The starting design is a 71-residue minibinder against the UPF0102 protein GOARA_063_01560 from Mycobacteriales.

Target sequence: MPGTVADADPSSWSSTMSGMGETRQQIGALGEDIAVDYLTTLGWRVCARNWRTRYGELDVIAREPNPSGLADNLVIVEVKTRRDGAVYDDPVAAVTGDKLARMAKLAWMWIAERREDDSLDYFDALRFDVISIRLDGRRGAPILRHHRGLVE

Starting binder sequence: MNLTPEQERKMEDQLAEVQDFLKENGLKNVVVFVELSSYTEEEIRLAEARKNVVVVFPDSDLKDILERLKQ

This is the structural model for those sequences.
């Protein structure tokens, strides 16, 4: 996959995107880059980004290290990027039961495709996370919050 | 975990102070991570080992945070 996280320069996204008249799409892409860089710092491996079907899309599909298990965890990460709002707004409230059900359907479709071509590595558990990122152009540093585990 | 309105306001004040400090001191490309008891101690240690990450907890002391940033 071209443009792996290892090829991304964090200093580039900070200095290039700040203060520009970004579209909603550009702001979302910047937030996703920040989230992926963050997960990589924690030792996660990103399998796919912006995986699309006619039923919807998944923002990030990743593998979280699981030292107490046999392998890793497969985690679907929804990335919410905004330019305002309190850090403690409940990002789970923005993910409704209907949305979670659609994310689960998409995750199983992704899994099924990898099973079909025998490319699915074993994983210990499937989990759905949210990363929220607040971009504050005035103060500069992004604020990141990670909610691990969206459970019904 | 949910914070009370007072805890949220205190956290927002701390985050603003950290952001201002980073900007005033020319520390660019730093992500401020808010920890809400979702990570293990090892994960926090890995995050704090990176100079481009600042970890803020709900009960953090702003003075301690800023002292760590000064190294």
């Amino acid at each position: 996959m071209p443009g792996t996280v290892a090829d991304a320069d964090p200093s580039s996204w900070s200095s290039t995107m700040s203060g520009m008249g970004e579209t909603r799409q550009q702001i979302g892409a910047l937030g996703e880059d920040i989230a992926v860089d963050y997960l990589t710092t924690l030792g996660w491996r990103v399998c796919a980004r912006n995986w699309r079907t006619r039923y919807g899309e998944l923002d990030v599909i990743a593998r979280e290290p699981n030292p107490s298990g046999l392998a890793d965890n497969l985690v679907i990460v929804e990335v919410k990027t905004r330019r305002d709002g309190a850090v403690y707004d409940d990002p789970v409230a923005a993910v409704t039961g209907d949305k979670l059900a659609r994310m689960a359907k998409l995750a199983w479709m992704w899994i099924a495709e990898r099973r079909e071509d025998d490319s699915l590595d074993y994983f210990d558990a499937l989990r759905f996370d949210v990363i929220s990122i607040r971009l504050d152009g005035r103060r500069g540093a992004p604020i990141l919050r990670h909610h691990r585990g969206l459970v019904e | 975990m949910n914070l009370t309105p007072e805890q949220e306001r205190k956290m927002e004040d701390q985050l603003a102070e950290v952001q201002d400090f980073l900007k005033e001191n020319g520390l660019k490309n730093v992500v401020v991570f808010v920890e809400l008891s979702s990570y293990t101690e090892e994960e926090i240690r890995l995050a704090e080992a990176r100079k481009n990450v600042v970890v803020v907890f709900p009960d953090s002391d702003l003075k301690d945070i800023l002292e760590r940033l000064k190294q």

All structures and changes in binding here are computed, not measured. The binder's first strand pairs with the target's backbone at Pro142 and Leu144. Its first helix lies against target Val87, Tyr88, Arg134, Arg139 and Ile143, while its second helix and flanking loops face target Tyr38, Thr41, Leu42 and Arg148. Every mutation is in the binder and is made on the running best, initially this design.

Following glutamate 12 to aspartate and arginine 50 to methionine, how does the binder compare with the running best?

It is predicted to bind worse. In the first helix, the shorter Asp12 keeps the salt bridge to target Arg134 but loses the hydrogen bond to the backbone of target Val87. Met50, in a loop, rests against target Thr41 as arginine does. The binder also shifts, and neither mutation can be blamed alone.

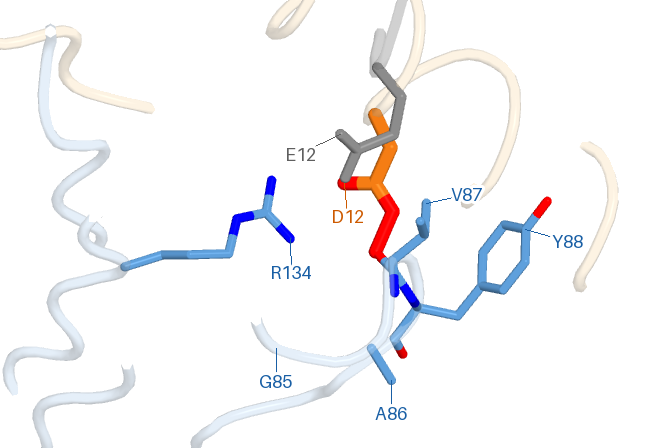
Glutamate 12 to aspartate, with the old side chain gray, the new one orange, and target residues including Val87 and Arg134 blue. Only one of the repeated predictions is pictured each time, with dashes for its possible hydrogen bonds; the text goes by what most predictions agree on, which may be fewer bonds.

Does binding survive leucine 22 to lysine and asparagine 29 to aspartate intact?

No, predicted binding weakens greatly. Beforehand, Leu22 in the first helix grazes target Ala141, and loop residue Asn29 meets target Pro10. The variant cannot be placed reliably, so contacts do not reveal which new charge matters.

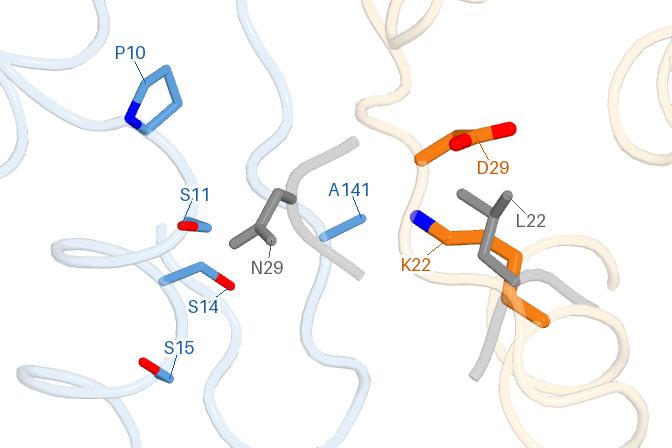
Leucine 22 to lysine and asparagine 29 to aspartate, overlaid on the earlier pose, near target Pro10 and Ala141.

What does glutamine 19 to glutamate do to the strength of the complex?

It weakens the modelled complex sharply. From the first helix, Gln19 contacts target Arg139 and Ile143 and hydrogen-bonds to the backbone of Ala141. Glutamate has a similar shape but cannot donate a hydrogen bond, a plausible cause, although the variant has no dependable pose.

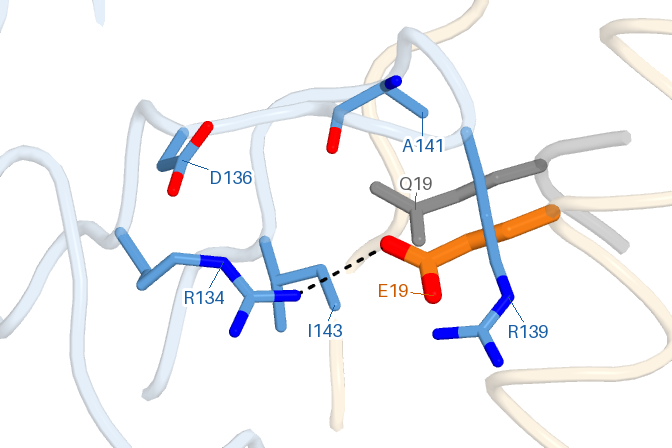
Glutamine 19 to glutamate, with target Arg139, Ala141 and Ile143.

What is the binding outcome of valine 53 to isoleucine?

Predicted binding improves. Val53, in the second strand, has no lasting contact with the target, whereas Ile53 reaches target Thr41. The extra carbon probably closes a small gap. This variant becomes the running best.

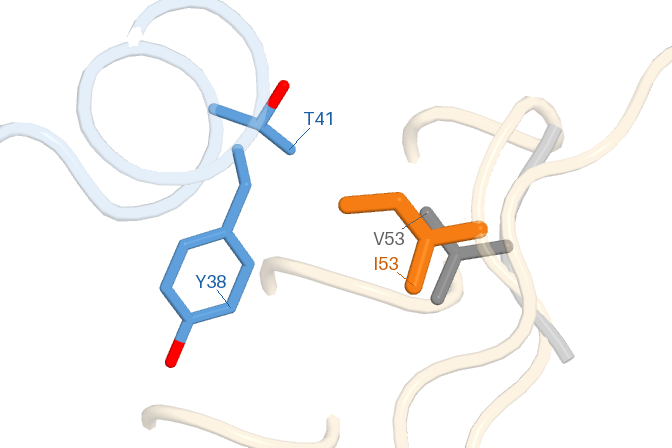
Valine 53 to isoleucine, with target Tyr38 and Thr41.

Is binding gained or reduced with glutamine 19 to methionine?

Computed binding is greatly reduced, and no reliable pose emerges. Methionine could in principle cover target Ile143, but cannot replace glutamine's hydrogen bond to the backbone of target Ala141. Together with the glutamate result, this suggests that the amide itself matters.

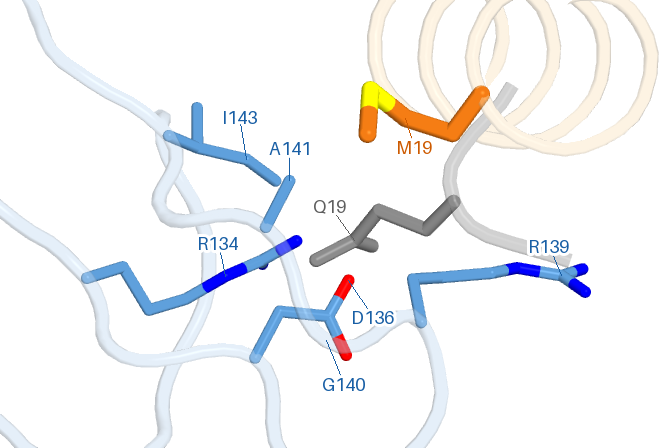
Glutamine 19 to methionine, with target Ala141 and Ile143.

What is the expected affinity change for methionine 1 to serine with arginine 50 to lysine?

An increase is expected, and both mutations join the running best. Position 1 makes no steady target contact either way. Lys50 stays against target Thr41, adding a hydrogen bond to it and a salt bridge to target Asp37. Lysine's shorter reach may suit these polar partners, though the paired mutations leave the credit uncertain.

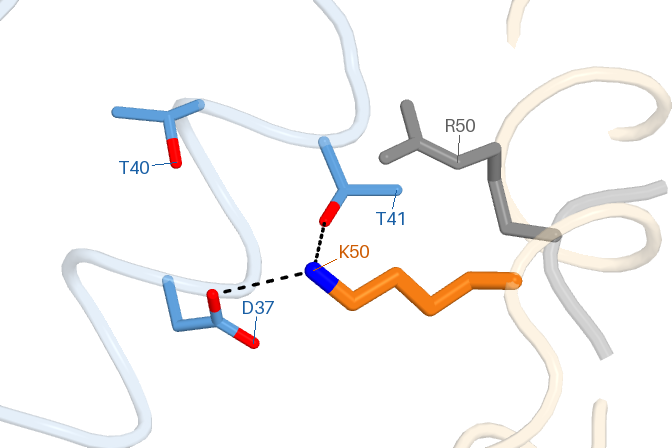
Arginine 50 to lysine, with target Asp37 and Thr41.

Following alanine 16 to glycine, how does the binder compare with the running best?

It is predicted to bind comparably, so alanine stays. Removing the methyl group from this first-helix position ends a contact with target Arg139, while binder Phe33 gains one with target Tyr88. The lost contact may be minor, or offset.

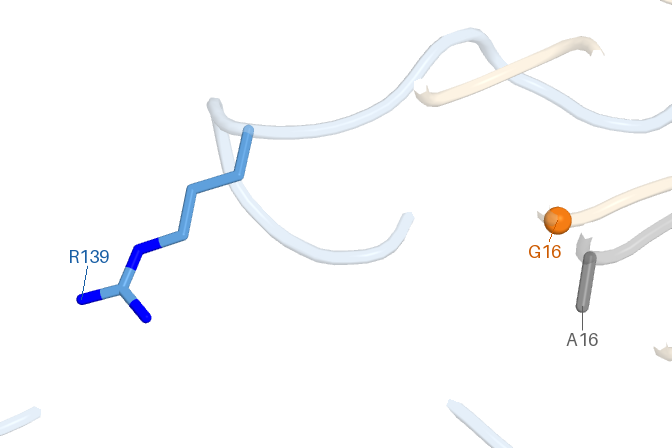
Alanine 16 to glycine, with target Arg139.

Does binding survive valine 30 to lysine intact?

No, modelled binding is far weaker. Val30, in the first strand, nestles against target Ile34 and Pro142. With lysine the binder shifts, position 30 only brushes target Pro10, and binder Val31 loses its backbone hydrogen bonds to target Pro142 and Leu144. A long, charged side chain seems to suit this nonpolar patch so poorly that it disrupts the strand pairing.

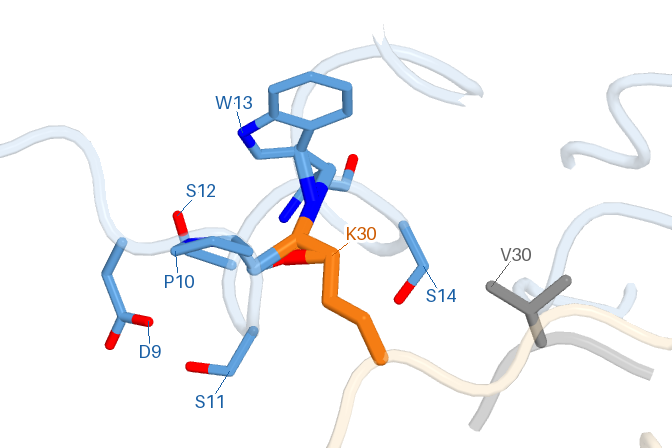
Valine 30 to lysine, with the old binder overlaid on the new pose, near target Asp9 through Ser14.

What do leucine 15 to phenylalanine and tyrosine 39 to glutamate do to the strength of the complex?

They are predicted to weaken it severely. Phe15, in the first helix, retains leucine's contact with target Ile143. In the loop, Glu39 loses tyrosine's hydrogen bond and packing with target Tyr38, and binder Leu46 and Ile53 part from target Leu42 and Thr41. Losing the ring is a plausible cause, but neither mutation is tested alone.

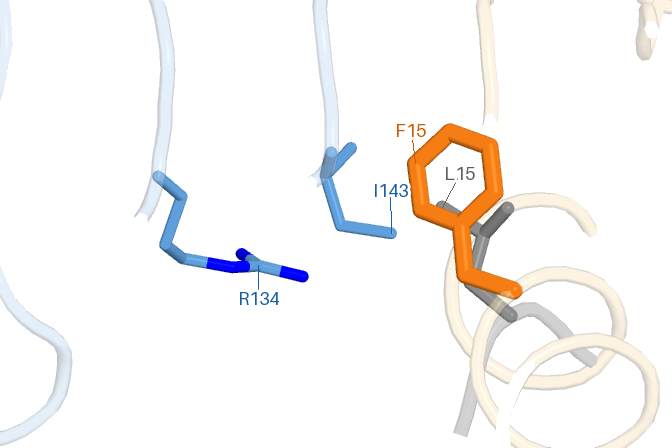
Leucine 15 to phenylalanine, with target Arg134 and Ile143.

How is the outcome of lysine 23 to valine best described?

Predicted binding is impaired. From the first helix, Lys23 hydrogen-bonds to the backbone of target Arg138 and lies along Arg139. Valine keeps only the latter contact, and binder Asp20 loses its salt bridge to target Arg139. A long side chain with a donor at its tip appears useful here.

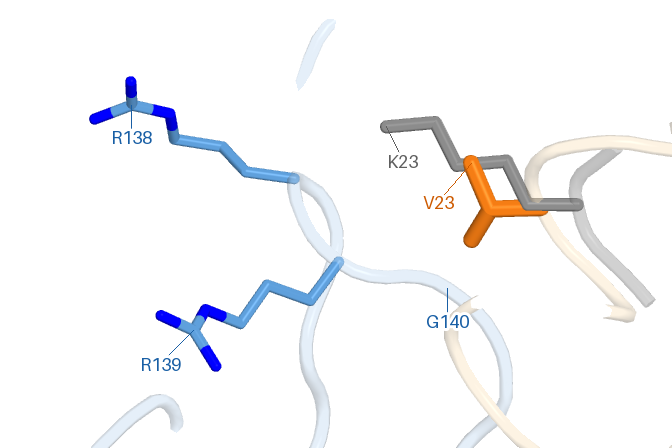
Lysine 23 to valine, with target Arg138 and Arg139.

Is binding gained or reduced with lysine 28 to tyrosine?

It is reduced in the prediction. Loop residue Lys28 leans on target Ser14, whereas tyrosine finds no steady partner, perhaps because its ring is less adaptable. A new hydrogen bond from binder Gln19 to target Asp136 apparently does not compensate.

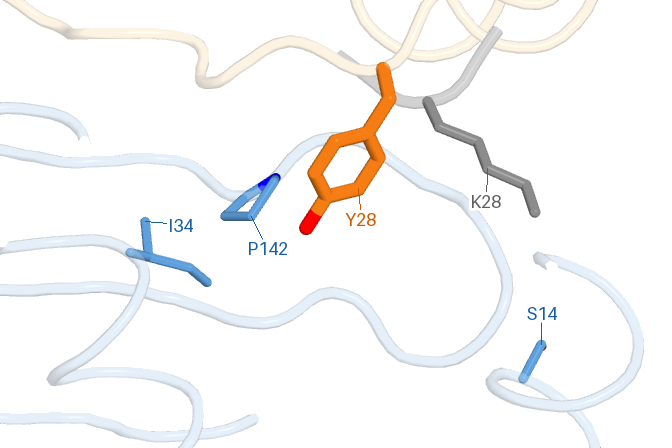
Lysine 28 to tyrosine, with target Ser14, Ile34 and Pro142.

What is the expected affinity change for alanine 47 to lysine?

A large decrease is expected. Ala47, in the second helix, scarcely reaches target Thr41 and Leu42. Lysine does contact Leu42, but binder Tyr39 loses its hydrogen bond and packing with target Tyr38. A charge is probably unwelcome on this largely nonpolar surface.

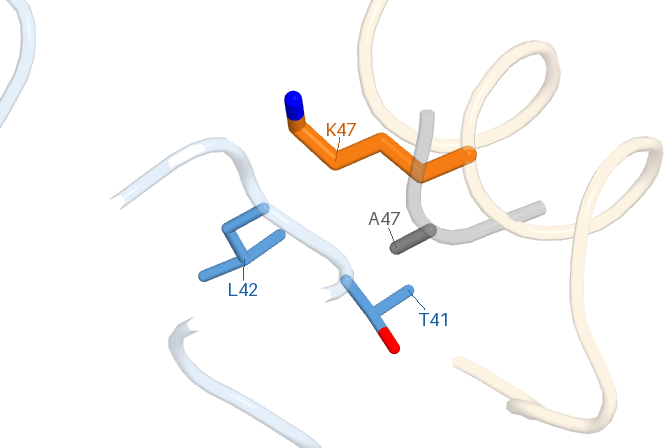
Alanine 47 to lysine, with target Thr41 and Leu42.

Following valine 31 to isoleucine, how does the binder compare with the running best?

Its computed binding is comparable, and valine stays. Either residue in this strand position pairs with the backbone of target Pro142 and Leu144 and contacts Ile143. Isoleucine also reaches target Ala141, with no evident benefit.

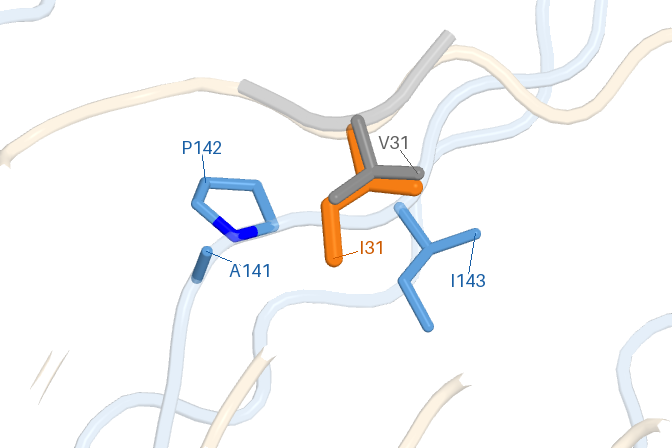
Valine 31 to isoleucine, with target Ala141, Pro142 and Ile143.

Does binding survive alanine 47 to leucine intact?

Yes, and predicted binding improves greatly, making this the running best. Leucine settles against target Tyr38 and Leu42, and binder Glu43 also gains contact with Leu42. It seems to fill the space that alanine leaves, without bringing lysine's charge.

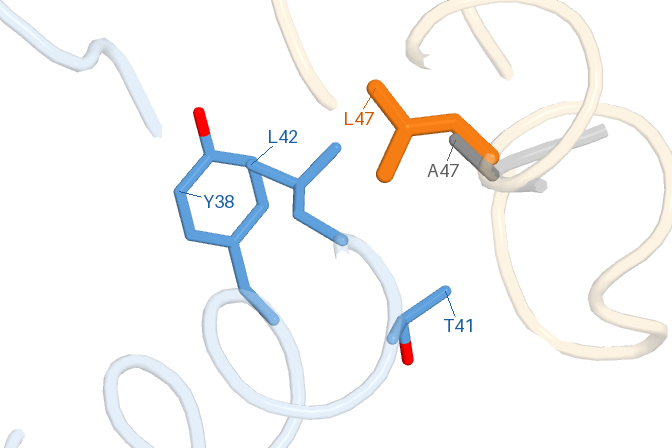
Alanine 47 to leucine, with target Tyr38, Thr41 and Leu42.

What does leucine 47 to phenylalanine do to the strength of the complex?

It greatly weakens the modelled complex. The ring keeps contact with target Tyr38 and Leu42 and extends to Thr41, but binder Lys50 loses its salt bridge to target Asp37 and its hydrogen bond to Thr41. Binder Val30 also leaves target Pro142. Phenylalanine is probably too bulky to let the rest of the interface close.

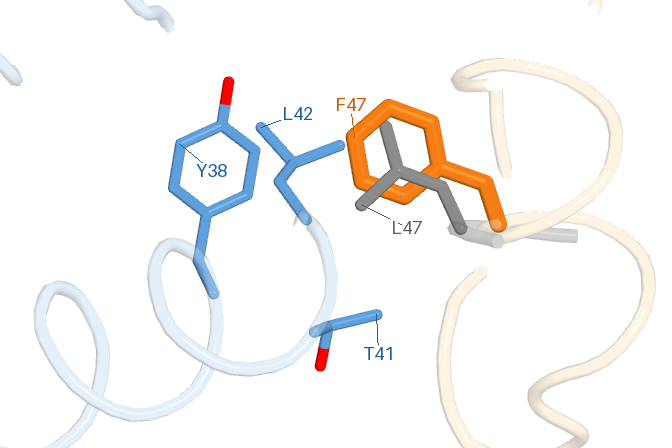
Leucine 47 to phenylalanine, with target Tyr38, Thr41 and Leu42.

What is the binding outcome of valine 31 to isoleucine, now that the binder carries Leu47?

Predicted binding is again essentially unchanged, and valine stays. The strand pairing holds and contact with target Ala141 is added. Binder Glu12 and Leu15 gain contact with target Val87, while binder Lys23 loses contact with target Arg139. The backbone pairing seems to matter more than an extra carbon.

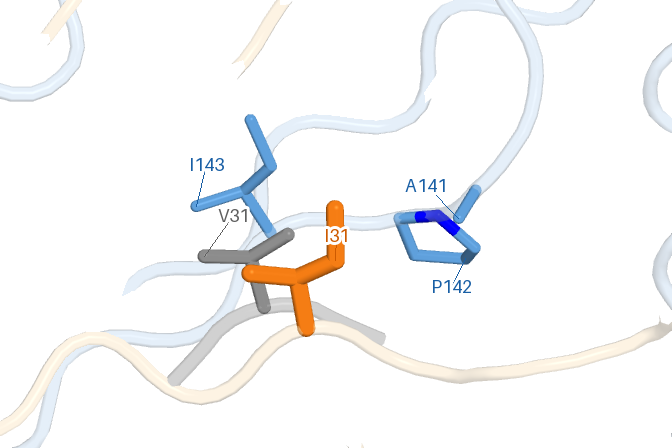
Valine 31 to isoleucine, beside target Ala141, Pro142 and Ile143.

Is binding gained or reduced with asparagine 29 to alanine?

Neither, as computed binding is about the same, and asparagine stays. Both residues only skim target Ala141 and Pro142 from their loop, so this amide appears to contribute little.

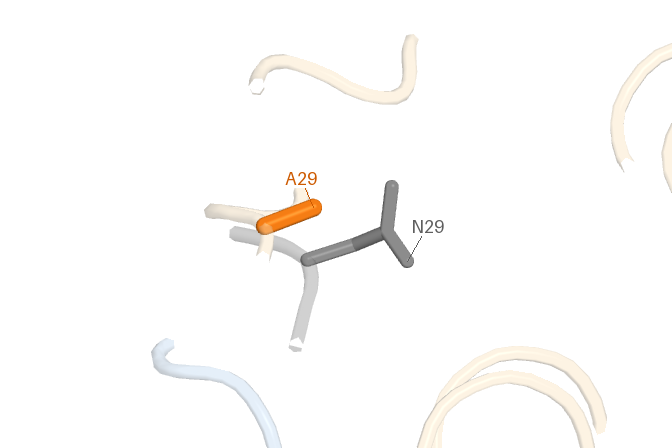
Asparagine 29 to alanine, with no target residue near enough to draw.

The best design overall carries methionine 1 to serine, alanine 47 to leucine, arginine 50 to lysine and valine 53 to isoleucine, and is predicted to bind far better than the start.

Its sequence: SNLTPEQERKMEDQLAEVQDFLKENGLKNVVVFVELSSYTEEEIRLLEAKKNIVVVFPDSDLKDILERLKQ

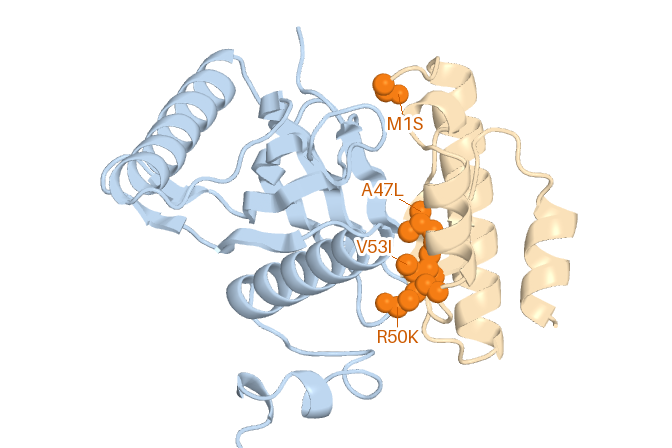
The final complex, with the target pale blue, the binder pale orange, and side chains that differ from the start as orange spheres.

What does this target want from a binder?

The predictions favor a strand that pairs with target Pro142 and Leu144, with a compact nonpolar residue at binder position 30 and either valine or isoleucine at 31. Against the target helix bearing Tyr38, Thr41 and Leu42, they favor medium-sized aliphatic side chains, leucine at 47 and isoleucine at 53. Binder Tyr39 beside target Tyr38, and binder Lys50 beside target Asp37, also look useful, though neither is tested alone. Along the target loop from Arg138 to Ala141, they favor hydrogen-bond donors that reach the backbone, supplied by binder Gln19 and Lys23.

In the binder, the predictions argue against lysine at 30 or 47, phenylalanine at 47, tyrosine at 28, and removing the donors at 19 or 23. Glycine at 16 and alanine at 29 make little predicted difference.